# Mutating a nanobody against a peptidase M15A domain protein

The target is the Peptidase M15A C-terminal domain-containing protein from an Ignavibacteriales bacterium.

Target sequence: MLENLKNKLDYYKITNFTIDEITMGRIIPEQLLWNILPTIRVLQELRSKYDKPIFIESSYRSPSYNKLVKGKKKSLHLDFNAFDFTVKDKEDLTSLFLQLDIWDKEYHFQFLPKAGSMGIGFYENRFIHLDTRATLKRISPARW

Starting nanobody, numbered sequentially along the chain: EVQLVESGGGLVQAGGSLRLSCVASGITLRNRILAWYRQPPGNERDWVATILKGRTKYADSVKGRFTVSRDNAKNTLYLQMNSLEPEDTATYYCWDFWNKIWGQGTLVTVSS

Here is the predicted structure of the unmutated complex.
Amino acid sequence: MLENLKNKLDYYKITNFTIDEITMGRIIPEQLLWNILPTIRVLQELRSKYDKPIFIESSYRSPSYNKLVKGKKKSLHLDFNAFDFTVKDKEDLTSLFLQLDIWDKEYHFQFLPKAGSMGIGFYENRFIHLDTRATLKRISPARW
Amino acid sequence: EVQLVESGGGLVQAGGSLRLSCVASGITLRNRILAWYRQPPGNERDWVATILKGRTKYADSVKGRFTVSRDNAKNTLYLQMNSLEPEDTATYYCWDFWNKIWGQGTLVTVSS
Repeated sequence: MLENLKNKLDYYKITNFTIDEITMGRIIPEQLLWNILPTIRVLQELRSKYDKPIFIESSYRSPSYNKLVKGKKKSLHLDFNAFDFTVKDKEDLTSLFLQLDIWDKEYHFQFLPKAGSMGIGFYENRFIHLDTRATLKRISPARW
Repeated sequence: EVQLVESGGGLVQAGGSLRLSCVASGITLRNRILAWYRQPPGNERDWVATILKGRTKYADSVKGRFTVSRDNAKNTLYLQMNSLEPEDTATYYCWDFWNKIWGQGTLVTVSS
């Protein structure tokens, strides 16, 4: 199961994130496994441009874990479509947020369904939430 | 060679306004992530505002009082500072995020 995900990561040349980083050691339901692919492709391009480490702090959340951490009921983390990520130099997060926002608005990622396919949340000096919610037919774009 | 040069700093009374400029050379400002930072005397450098293609974010401490803008024809980034307070006293720097280039700074002193 994870071997198939690993093969897809290799195919899309996801070189800066391991399977363990992407899953954070969680057991991913088989039907959700592919939902992360568009989102990791976006994150990989951001990582390549940034050329400094990006740390994934949250990815898949089971329904019970999502409730435990008081996550939203319709969180894209429940669908294995979202990352919360951060960087060492927290002040850089504003620039990374704006870059993602402009890329989404300008339809830079043509493998996504449309311009404005992403959910992006900005948590100043903490982390960024990133999802590709339009690939799951959720209302998009979303910003917070 | 890429350079950022700030200007427009000076002494101003509390409640006053100033407009800072950051003139870029060696790059065009269009499509660049640009930011203003400030360093109060004896303190660390603080983020103020960031702009990319007219999209902006502001630190809470300046929101509603400061406006960042860009004039692509003049290759210049601006920071309009209104309702200045003594706590805004700092050296102000512009920053090109992707090129990792700081300007030399311009001093703003707000007297009460």

All structures and binding outcomes here come from computation, not measurement.

## Design 1: Gly54Asp

Gly54Asp appears to boost predicted binding. The starting nanobody cannot be placed on the target with confidence, but this variant can, and its new aspartate in CDR2 forms a salt bridge with the target's Lys105. Glycine has no side chain to offer that lysine, so the charge pair plausibly helps anchor the loop. This design becomes the baseline.

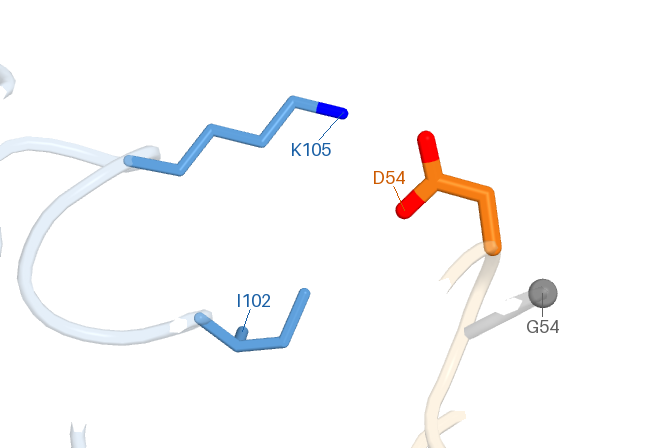
Gly54Asp near the target's Ile102 and Lys105, with the old residue in gray, the new one in orange and target residues in blue. These views use one predicted model apiece and draw its polar contacts as dashes; only those that persist from model to model count as bonds in the text.

## Design 2: Lys53Arg, Asp54Asn, Arg55Lys and Trp98Phe

Together, these mutations severely compromise predicted affinity, leaving no reliable pose. In the baseline, CDR2 residues Lys53, Asp54 and Arg55 form salt bridges with the target's Glu106, Lys105 and Asp101, respectively. Trp98, in CDR3, rests against the target's Lys49 and Tyr50 and hydrogen-bonds to its Gln99.

The swaps look conservative, but asparagine drops a charge and phenylalanine cannot donate tryptophan's hydrogen bond. Either could matter, though neither is tested alone here.

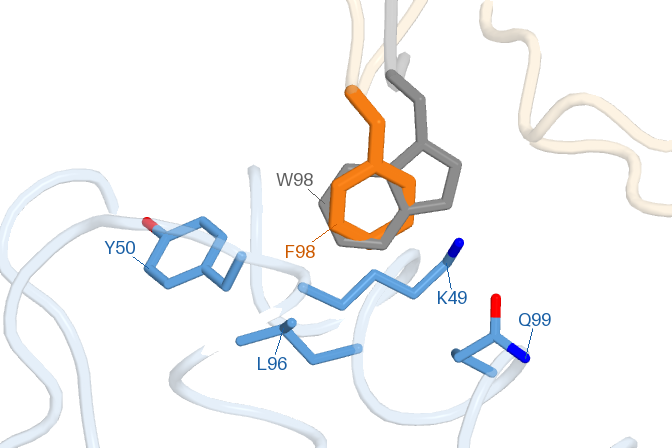
Trp98Phe beside the target's Lys49, Tyr50, Leu96 and Gln99.

## Design 3: Ile33Gln, Leu52Thr, Lys53Asn and Asp54Met

Between this variant and the baseline, the baseline is by far the better predicted binder. Ile33, in CDR1, normally touches the target's Ser95, while Leu52, in CDR2, nestles against its Leu98 and Ile102. The mutations make both positions more polar and remove the charges that pair with the target's Glu106 and Lys105. No convincing pose survives, and the blame could lie with any of them.

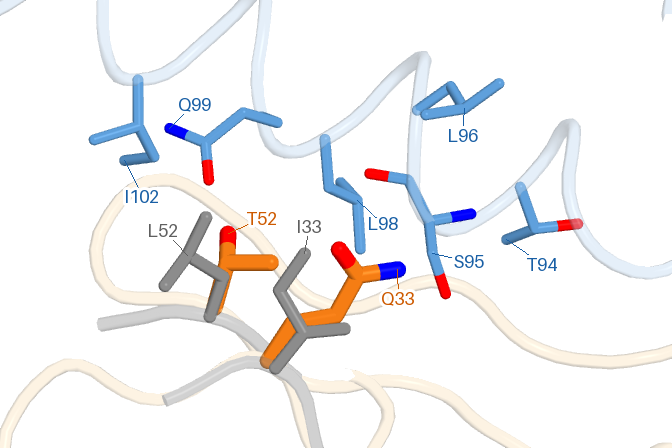
Ile33Gln and Leu52Thr laid onto the baseline pose, near the target's Ser95, Leu98 and Ile102.

## Design 4: Arg55Gly

Arg55Gly is expected to lower affinity sharply. The binder's arginine lies against the target's Ile102 and forms a salt bridge with its Asp101. Glycine can do neither, and the model no longer settles on a pose. Those contacts seem to outweigh any repulsion between the arginine and the target's nearby Lys105.

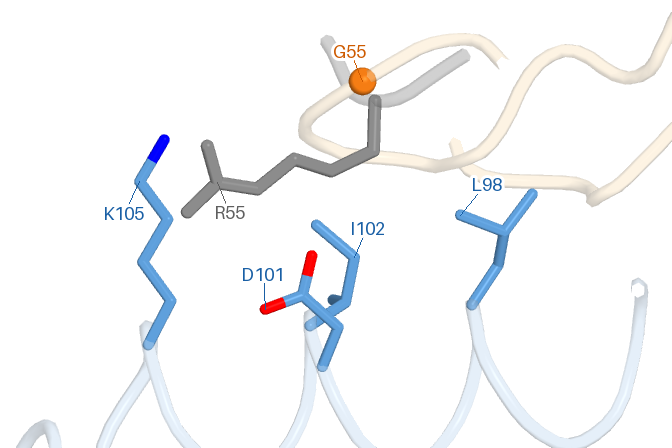
Arg55Gly laid onto the baseline pose, with the target's Leu98, Asp101, Ile102 and Lys105.

## Design 5: Phe97Leu

After Phe97Leu, the binder shows a large predicted loss in affinity relative to the baseline. Its Phe97, in CDR3, sits against the target's Tyr50, Asp92, Ser95 and Leu96, whereas the leucine variant has no dependable placement. Leucine is still hydrophobic, but its smaller, branched side chain probably cannot cover the same surface as a flat ring.

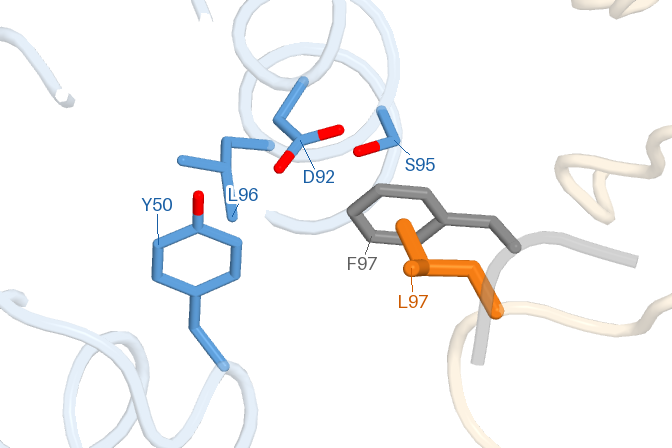
Phe97Leu among the target's Tyr50, Asp92, Ser95 and Leu96.

## Design 6: Phe97Met

The computed outcome for Phe97Met is a heavy loss against the baseline, with the pose again uncertain. Methionine is flexible and often adapts to hydrophobic sites, yet it does not substitute for the ring beside the target's Tyr50 and Leu96. Shape seems to count here as well as greasiness.

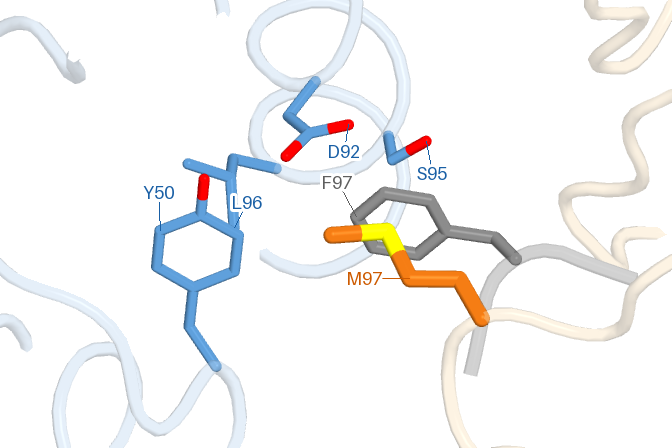
Phe97Met with the target's Tyr50, Asp92, Ser95 and Leu96.

## Design 7: Leu29Ile, Arg30Glu, Ile33Val and Lys100Arg

In the predictions, this combination appears to improve binding. Binder positions 29 and 30, in CDR1, make no lasting target contact before or after. Val33 touches the target's Ser95 as isoleucine did, and Arg100, in CDR3, remains near the like-charged Lys52 of the target. Elsewhere, the binder's Arg55 adds packing to its salt bridge with Asp101.

These modest changes do not reveal which mutation helps, so the credit is shared. All four carry forward into the new baseline.

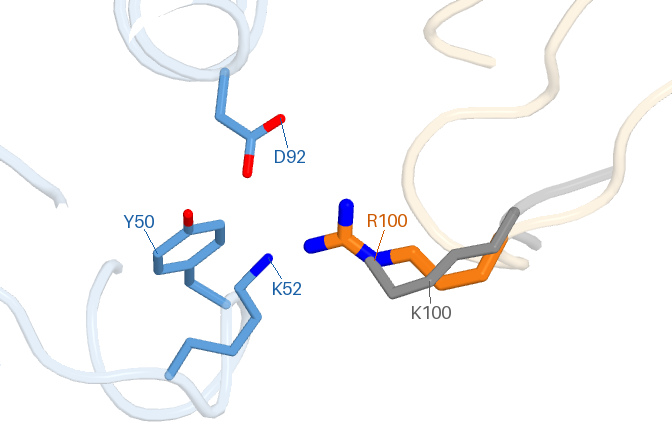
Lys100Arg near the target's Tyr50, Lys52 and Asp92.

## Design 8: Arg55Trp

The Arg55Trp mutation greatly weakens predicted affinity, and no trustworthy pose remains. The baseline's arginine lies along the target's Asp101, Ile102 and Lys105. Tryptophan offers plenty of packing surface but cannot form the salt bridge with Asp101. Taken with the glycine result, this suggests the site wants a long, positively charged side chain, and that bulk is no substitute.

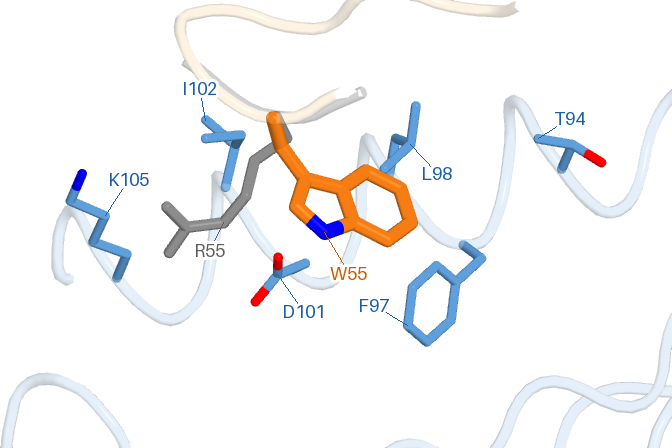
Arg55Trp laid onto the baseline pose, near the target's Leu98, Asp101, Ile102 and Lys105.

## Design 9: Thr50Asn, Phe97Trp, Trp98Tyr and Arg100Tyr

Of this variant and the baseline, the predictions strongly favor the baseline. The binder's Thr50, in CDR2, ordinarily touches the target's Leu98, its Phe97 and Trp98 both press against the target's Tyr50, and its Arg100 sits near the target's Lys52. The variant keeps both rings aromatic and removes the like-charge pairing, yet it cannot be confidently placed. Resizing neighboring rings may spoil their fit, but the four effects cannot be separated.

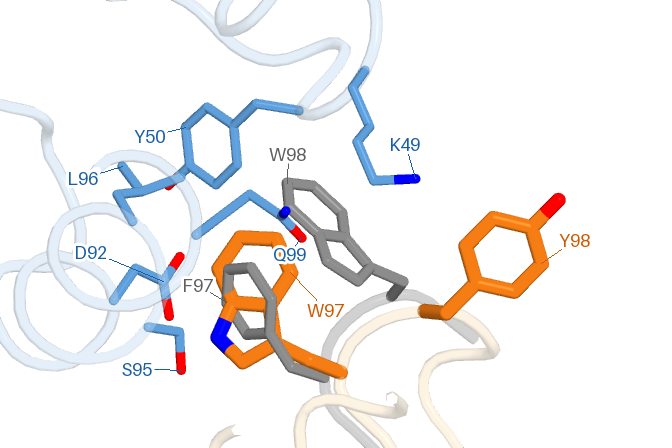
Phe97Trp and Trp98Tyr laid onto the baseline pose, beside the target's Lys49, Tyr50, Ser95, Leu96 and Gln99.

## Design 10: Asp54Gln

Asp54Gln is expected to reduce affinity, though less drastically than the mutations that erase the pose. The salt bridge with the target's Lys105 disappears, and glutamine finds no consistent partner. Since glutamine is polar but neutral, the comparison points to the negative charge as aspartate's likely contribution. The baseline keeps Asp54.

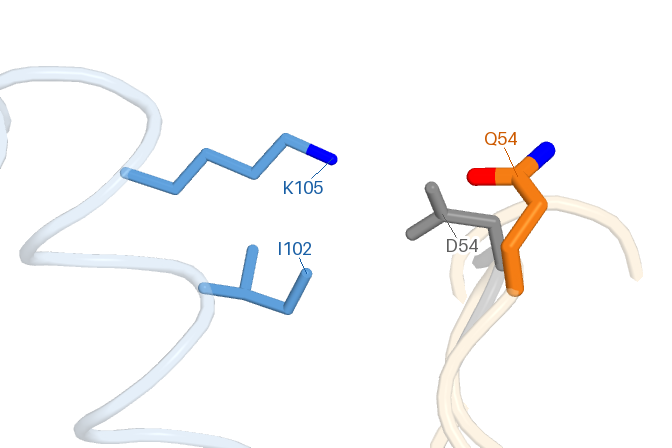
Asp54Gln near the target's Ile102 and Lys105.

## Design 11: Phe97Tyr

With Phe97Tyr, modelled affinity falls far below the baseline's, and the binder has no clear pose. Tyrosine adds only a hydroxyl to the ring that contacts the target's Tyr50, Asp92, Ser95 and Leu96. That group may be crowded, or buried without a suitable partner. Alongside the leucine and methionine results, it suggests a site closely matched to phenylalanine.

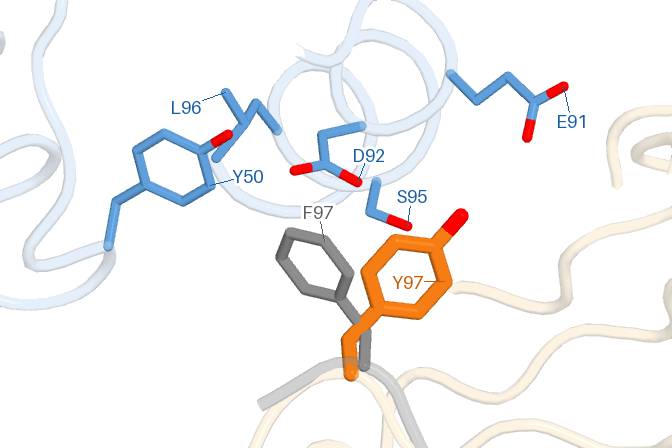
Phe97Tyr laid onto the baseline pose, among the target's Tyr50, Glu91, Asp92, Ser95 and Leu96.

## Design 12: Phe97Leu

The predicted result for Phe97Leu, now made on the baseline from Design 7, is another large loss. The ring's contacts with the target's Tyr50, Asp92, Ser95 and Leu96 again give way to an uncertain pose. The four mutations acquired since the earlier attempt do not appear to make phenylalanine dispensable.

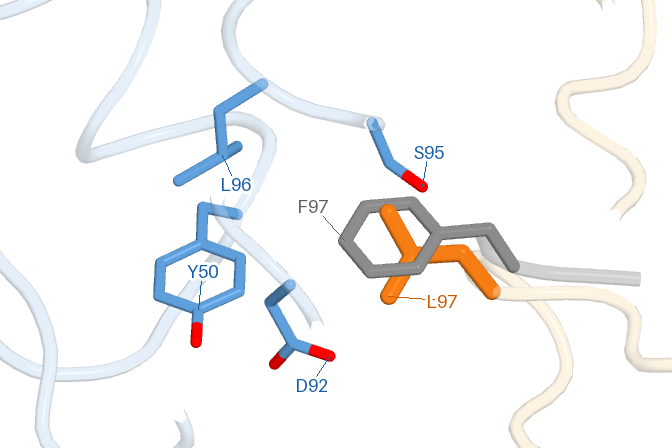
Phe97Leu beside the target's Tyr50, Asp92, Ser95 and Leu96.

## Design 13: Arg32Ala

According to the model, Arg32Ala boosts binding substantially. Neither arginine nor alanine at this CDR1 position holds a contact with the target, and the only interface change is that the binder's Lys53 stops packing against Glu106 while keeping their salt bridge. The contacts therefore do not explain the gain. An indirect effect on loop shape or overall charge is possible. Ala32 joins the baseline.

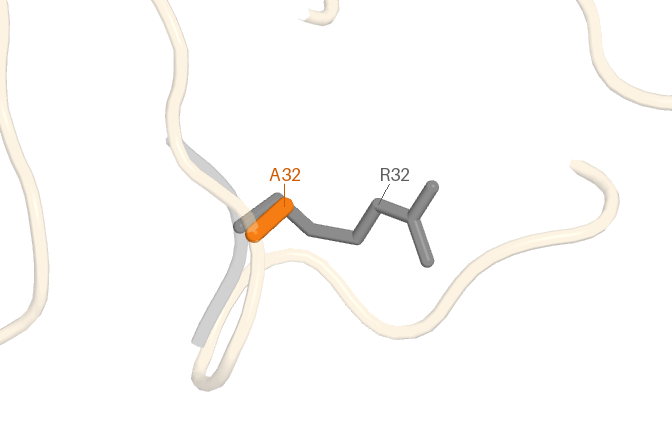
Arg32Ala, with no target residue close enough to be drawn.

## Design 14: Leu52Tyr, Arg55Ile, Lys57Ala and Trp98Leu

These mutations together cut predicted affinity steeply, leaving no credible pose. In the baseline, Leu52 fits against the target's Leu98, Gln99 and Ile102, and Lys57, also in CDR2, stretches across the target's Thr94, Phe97, Leu98 and Phe122. Tyrosine may crowd the first site, while alanine is too short to span the second. The variant also gives up the groups that let Arg55 pair with the target's Asp101 and Trp98 hydrogen-bond to its Gln99, so no single cause stands out.

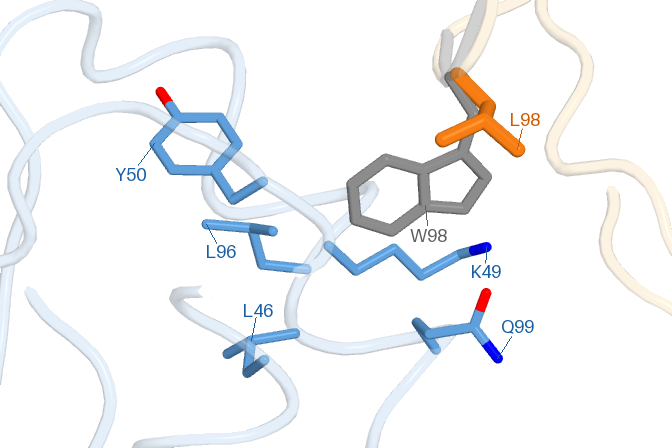
Trp98Leu near the target's Leu46, Lys49, Tyr50, Leu96 and Gln99.

## Design 15: Val33Pro

Between the Val33Pro variant and the baseline, neither is clearly the better predicted binder. Proline touches the target's Ser95 just as valine does, although the binder's Trp98 loses its contact with the target's Leu96. Both side chains are compact and nonpolar, which may be enough here. The baseline retains valine.

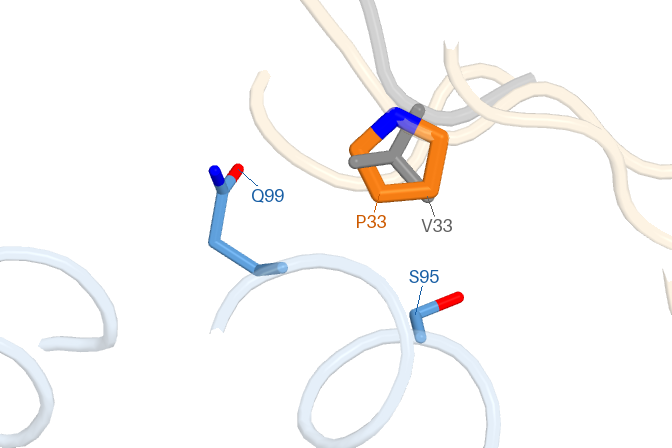
Val33Pro beside the target's Ser95 and Gln99.

## The final sequence

Design 13 is the best overall, with a confidently modelled interface and far better predicted binding than the start. It carries Leu29Ile, Arg30Glu, Arg32Ala, Ile33Val, Gly54Asp and Lys100Arg.

Final nanobody: EVQLVESGGGLVQAGGSLRLSCVASGITIENAVLAWYRQPPGNERDWVATILKDRTKYADSVKGRFTVSRDNAKNTLYLQMNSLEPEDTATYYCWDFWNRIWGQGTLVTVSS

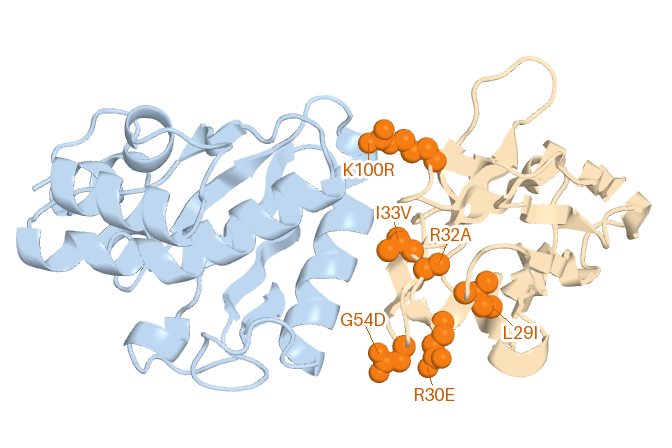
The final complex, with the target in pale blue, the binder in pale orange and side chains that differ from the start as orange spheres.

## What this target wants from a binder

The predictions favor a CDR2 whose charges complement a helical stretch of the target: Lys53 opposite Glu106, Asp54 opposite Lys105 and Arg55 opposite Asp101. Single mutations support the last two pairings. Around them, the binder's Thr50, Leu52 and Lys57 cover the target's Leu98 and its neighbors, while framework residue Trp47 meets the target's Thr94.

In CDR3, the predictions favor phenylalanine specifically at position 97, against the target's Tyr50 and Leu96. The binder's Trp98 adds a broad ring and a hydrogen bond to the target's Gln99, and Arg100 hydrogen-bonds to the backbone of the target's Tyr50, though neither position is tested alone. In CDR1, alanine is preferred over arginine at position 32, and either valine or proline suits position 33.

The changes to avoid, by these predictions, are neutralizing the binder's Asp54 or Arg55, replacing its Phe97 even with a close relative, and altering several of the central CDR2 and CDR3 contacts at once.